# Side-chain swaps in a minibinder for a terminase

The target is a terminase from Alphaproteobacteria, possibly a single domain of the full protein. Its binding site is a mostly helical surface with a few adjoining loops.

Target sequence: MAIEPEQMEDPVKIRNLMKNARAKDRLDIVLRCQVRLAQLAGRQYQDQLEREFWTAVHVAEEFATAKNGKTTKLSRTRQKERRVGVVQCLIDWALDSDTTEGFRMLCAAQRPELTGEAIVVRHRGRFDEVVVAGAEGKLRQNGIDPSRVL

Starting binder, 79 residues: DEEEEDDSSDFLIYFLIMMLQQLISMLRQGGSGNIDEARQRLEQLRKMFEKSKGGSKKTREKFLRLIEEFLRELRRRRQ

On the binder's first helix, F11, F15 and M19 cover a nonpolar patch formed by target A66, M105, A108 and A109. The second helix lies against target C107, A108, Q110 and the stretch from Q141 to G143. An acidic N-terminal tail runs near target E101.

Every effect on binding described here comes from computation rather than experiment, as does every structure. Each design is made from the best design so far and compared with it.

## Design 1: G31P+R41H+Q44F

Binder G31 sits in a loop with no steady target contact. On the second helix, R41 hydrogen-bonds to the backbone of target A108 and rests against Q110, while Q44 hydrogen-bonds to Q110 and the backbones of C107 and N142, and touches G143.

The combination is predicted to bind worse. H41 hydrogen-bonds to target A108 and Q110, and P31 makes no contact. F44 lies against target C107, A108, G143 and I144, but its ring cannot replace glutamine's hydrogen bonds. That is a plausible cost, though the swaps cannot be separated here.

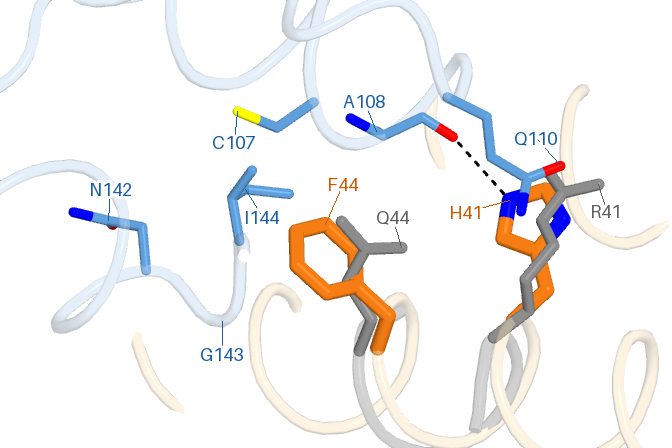
Q44F and R41H near target C107, A108, Q110 and N142, with old side chains in gray, new ones in orange and target residues in blue. Here and below, any dashes link polar atoms that lie close in one sampled model; the discussion ignores those that don't recur across predictions.

## Design 2: R41H

Now only binder R41 changes, the residue that reaches target A108 and Q110.

This swap is predicted to diminish binding greatly, and the binder has no reliable placement from which to read contacts. Histidine is shorter than arginine and mostly uncharged, so reach or charge may matter here. Why it fares worse alone than in Design 1 is unclear.

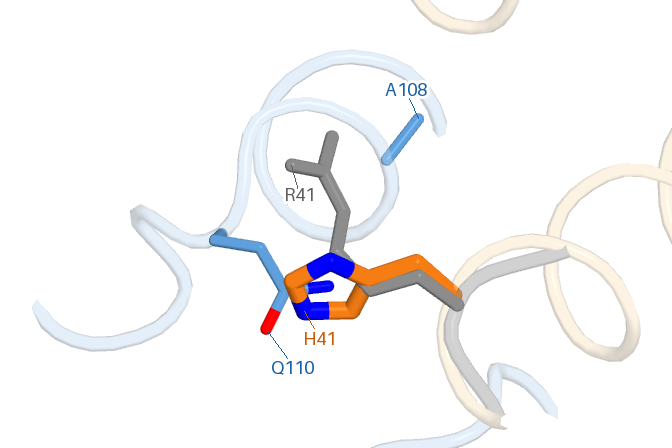
R41H laid onto the earlier pose, beside target A108 and Q110.

## Design 3: E3K+E5Q+R41Q

In the binder's tail, E3 grazes target K73, and E5 lies near the like-charged target E101. R41 again starts against target A108 and Q110.

The design is predicted to bind far worse, and its pose is uncertain. The tail becomes less acidic near a target lysine, and position 41 loses length and charge. Either change could outweigh any relief of repulsion at E5.

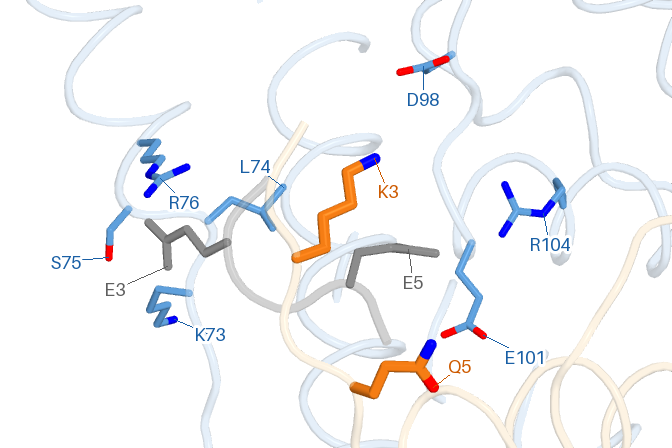
E3K and E5Q laid onto the earlier pose, near target K73, R76, E101 and R104.

## Design 4: Q44F

Binder Q44, whose amide bonds to target C107, Q110 and N142, is swapped by itself.

A large loss of binding is predicted. F44 touches target C107, A108 and N142 without hydrogen-bonding. Its neighbours suffer too: binder R41 loses its bond to A108, and M48 leaves C107 and N142. Exposed backbone groups need polar partners, and a bulky ring probably covers them without satisfying them.

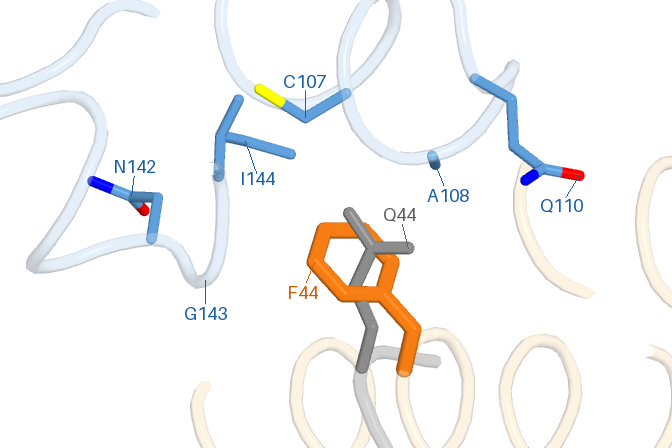
Q44F among target C107, A108, Q110, N142, G143 and I144.

## Design 5: Q22I

Q22, on the binder's first helix, only brushes target D28.

The isoleucine version is predicted to bind much worse, with no dependable pose. A branched, nonpolar side chain may be a poor neighbour for aspartate, but so faint an original contact hardly explains the size of the effect.

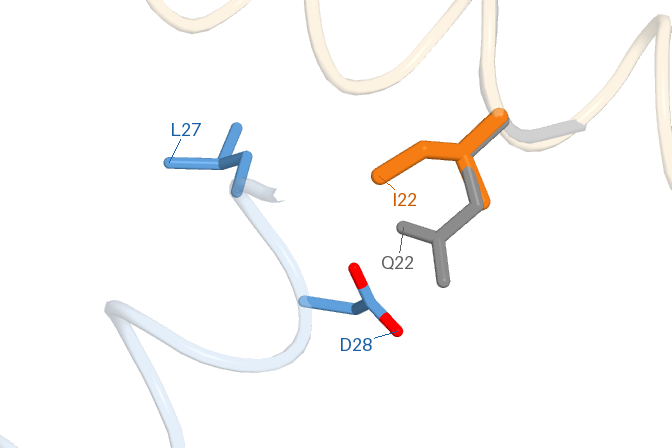
Q22I laid onto the earlier pose, next to target L27 and D28.

## Design 6: R60D

Binder R60 belongs to the third helix and has no lasting contact with the target.

Reversing its charge is predicted to diminish binding sharply, and the complex cannot be modelled with confidence. Interface contacts offer no explanation. Aspartate favors helices less than arginine does, so the binder's own fold may be affected.

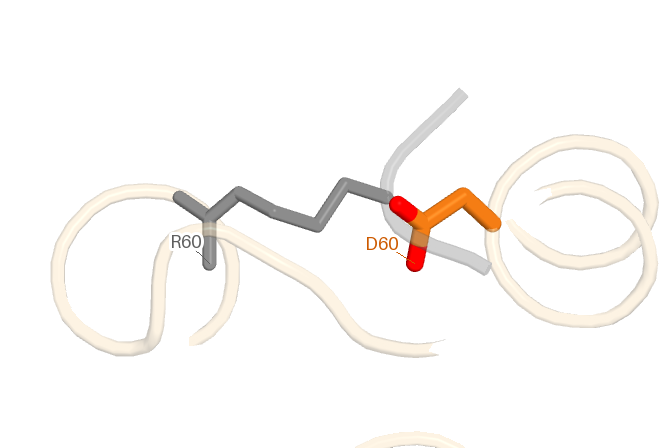
R60D, with no target residue close enough to be drawn.

## Design 7: M18L

M18, on the binder's first helix, leans against target L27. Leucine is a similarly sized nonpolar replacement.

The design is predicted to bind far worse. L18 still touches target L27, but binder M48 loses target C107 and N142. Perhaps the branched side chain fits less easily than flexible methionine and shifts how both helices sit.

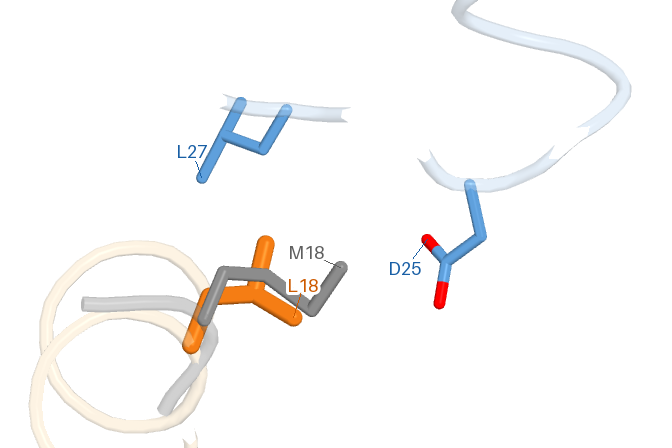
M18L beside target D25 and L27.

## Design 8: M18I

The same binder methionine, the partner of target L27, becomes isoleucine.

This too is predicted to diminish binding greatly, and no trustworthy pose emerges. Isoleucine branches even closer to the backbone than leucine. Together the two swaps suggest that being nonpolar is not enough here and that shape matters.

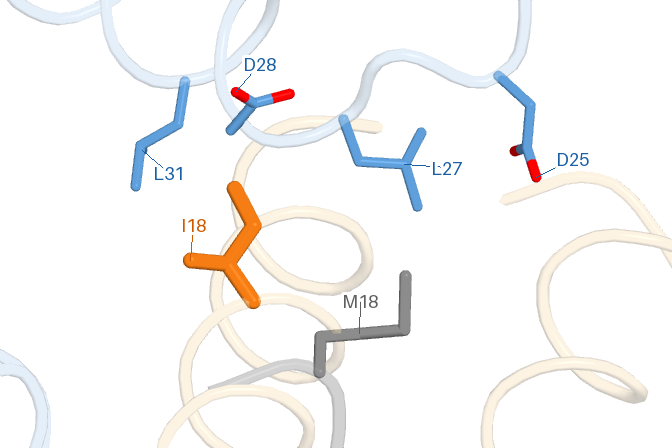
M18I near target D25, L27, D28 and L31.

## Design 9: Q21K

Binder Q21 is on the first helix and makes no steady contact with the target.

Lysine here is predicted to boost binding, so Q21K is carried forward in the best design so far. K21 makes no steady contact either, which leaves the gain unexplained at the interface. An indirect effect on the helix or on overall charge is possible.

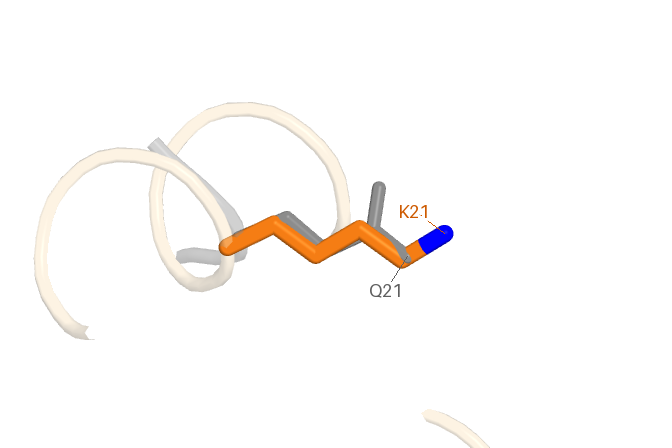
Q21K, with no target residue near enough to be shown.

## Design 10: E2Q+S9E+Q44K

Binder E2 and S9, both ahead of the first helix, lightly touch target S75 and K67 respectively. Q44 hydrogen-bonds to target C107, Q110 and N142.

The trio is predicted to bind much worse, and its placement is unreliable. Lysine can donate hydrogen bonds but cannot accept them as glutamine's amide does. That makes Q44K a reasonable suspect, without clearing the other swaps.

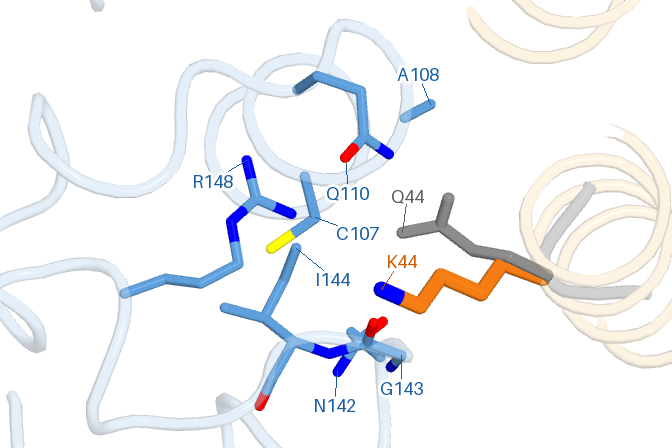
Q44K laid onto the earlier pose, near target C107, Q110, N142 and R148.

## Design 11: Q22I

This swap returns, now with K21 as its neighbour. Binder Q22 still just grazes target D28.

Once more, binding is predicted to be far worse. I22 presses against target L27 and D28, and the whole binder shifts. Binder F11 and F15 pick up target F63, and M19 reaches L31, but F11 leaves A66 and M48 leaves C107 and N142. The new nonpolar contacts apparently do not make up for the original seating.

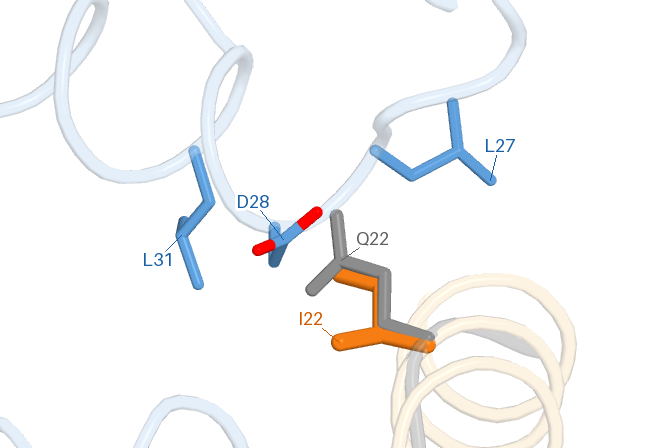
Q22I near target L27, D28 and L31, with the old binder laid onto the new pose.

## Design 12: S9A+L12M+Q22M

Binder S9 skims target K67, L12 rests on target E101, and Q22 sits at the edge of target D28.

These swaps are predicted to diminish binding severely, leaving the pose in doubt. Position 22 again turns nonpolar, consistent with a preference for a polar residue there, but S9A or L12M could equally be responsible.

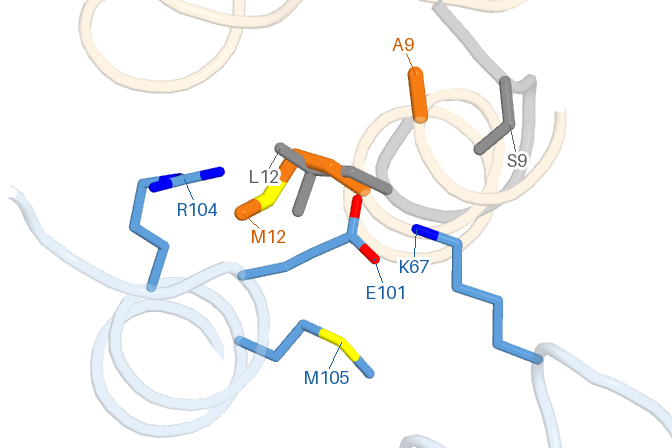
L12M and S9A laid onto the earlier pose, near target K67, E101, R104 and M105.

## Design 13: R41H

Histidine is tried again, now in the binder carrying K21, where R41 touches target Q110 but has no hydrogen bond to A108.

The result is predicted to bind far worse. H41 keeps Q110 and gains the bond to target A108's backbone. Despite some other new contacts, binder F11 loses target A66, and M48 loses C107 and N142. The shorter side chain may make its bond at the expense of packing elsewhere.

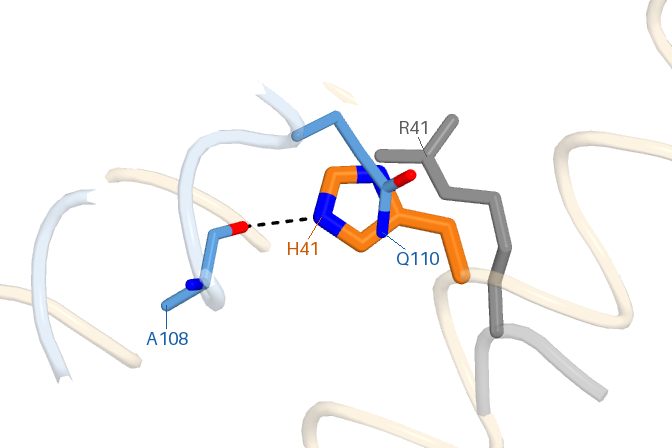
R41H against target A108 and Q110.

## Design 14: E2D+Y14D+M18Q

Binder E2 makes glancing contact with target S75. On the first helix, Y14 has no steady target partner, and M18 touches target L27.

This design is predicted to bind better and becomes the best design so far, with all three swaps joining Q21K. D2 grazes target R76, D14 has no steady partner, and Q18 keeps L27. Glutamine is slender near the backbone like methionine, which might let it fit where leucine and isoleucine did not. Still, the contacts barely change, and no single swap can take the credit.

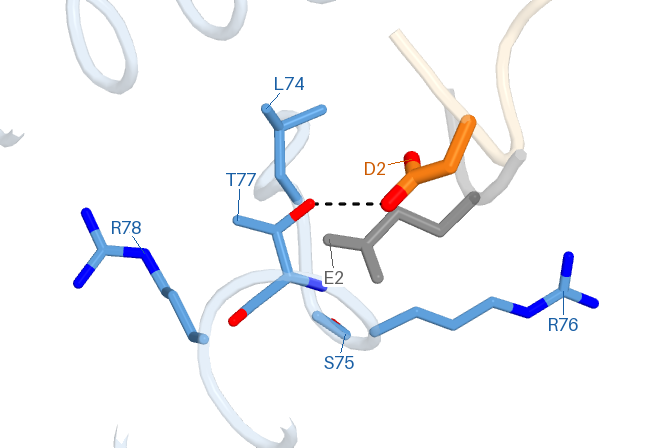
E2D beside the target stretch from L74 to R78.

## Design 15: E5A+M48F+L74Y

In the best design so far, binder E5 touches target T100, hydrogen-bonds to the backbone of E101 and forms a salt bridge with R104. Binder M48 nestles against target C107, A108 and N142. Binder L74, on the third helix, has no steady target contact.

The set is predicted to diminish binding. A5 loses all of glutamate's contacts, and Y74 makes none. F48 keeps methionine's partners and adds target R104, while binder Q44 loses G143. The missing polar contacts at position 5 are a likely cost, though that swap is not tested alone.

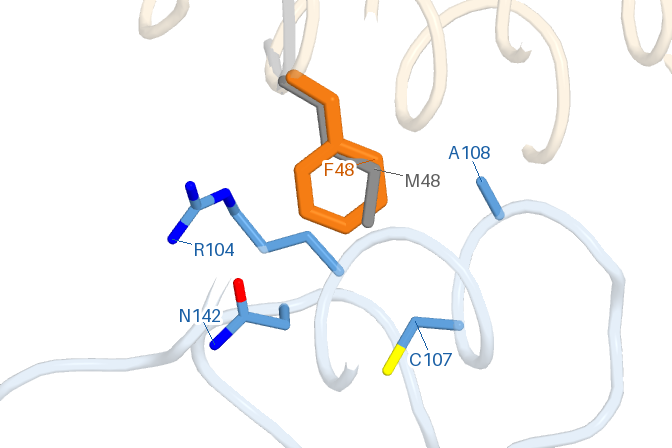
M48F among target R104, C107, A108 and N142.

## Design 16: Q22I+E37R+R41H

Binder Q22 brushes target D28, E37 on the second helix has no steady partner, and R41 lies against target Q110.

The design is predicted to bind much worse. I22 meets target L27 and D28, H41 bonds to A108, and R37 brings positive charge close to target R148. Binder F11 and L12 gain contacts around target E101, but F11 loses A66, Q44 loses G143 and M48 loses C107. Q22I and R41H each fared poorly alone, and charge repulsion may add to their cost.

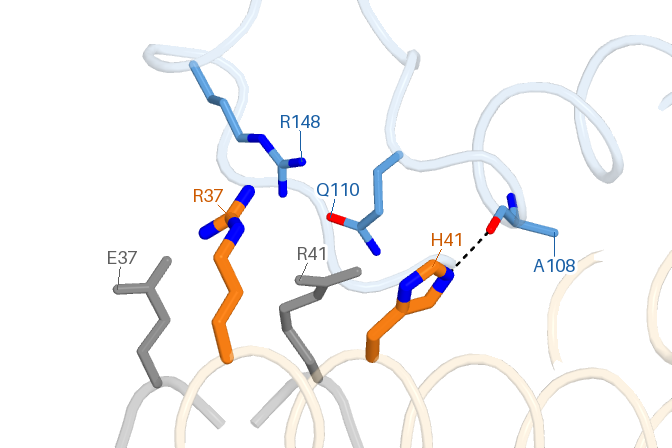
R41H and E37R near target A108, Q110 and R148.

## What this target wants from a binder

The best design overall is Design 14, carrying E2D+Y14D+M18Q+Q21K. It is predicted to bind far better than the starting binder, and its interface is modelled with confidence.

Final sequence: DDEEEDDSSDFLIDFLIQMLKQLISMLRQGGSGNIDEARQRLEQLRKMFEKSKGGSKKTREKFLRLIEEFLRELRRRRQ

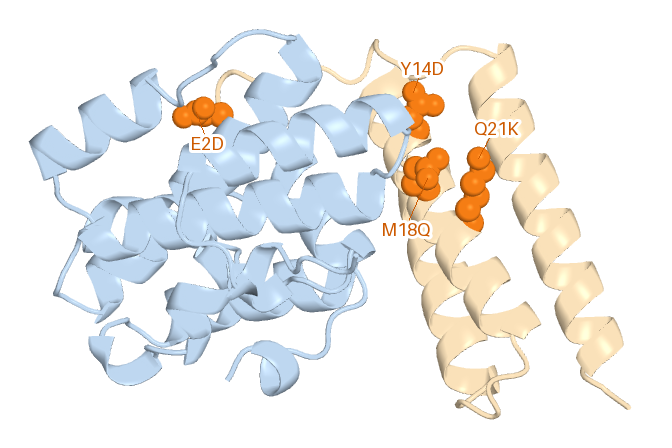
The whole final complex, with the target in pale blue, the binder in pale orange and side chains that differ from the start as orange spheres.

The predictions favor a nonpolar core: binder F11, F15, M19, L45 and M48 over target A66, M105, C107, A108 and A109. Most of these are never swapped, so their role is inferred from contacts. M48's hold on target C107 or N142 slips in many of the designs predicted to bind worse.

Around that core, the predictions favor binder Q44, whose amide bonds to target C107, Q110 and N142, and a long arginine at position 41 against Q110. Position 18 appears to suit a slender, flexible side chain beside target L27, and position 22 a polar one beside D28. The tail seems best left acidic, since binder E5 and D7 form salt bridges with target R104. Lysine at binder position 21 is favored despite making no steady contact.

The predictions argue against phenylalanine at binder position 44, histidine at 41, leucine or isoleucine at 18, isoleucine at 22 and aspartate at 60. They also caution against chasing an extra contact when it disturbs the packing already in place.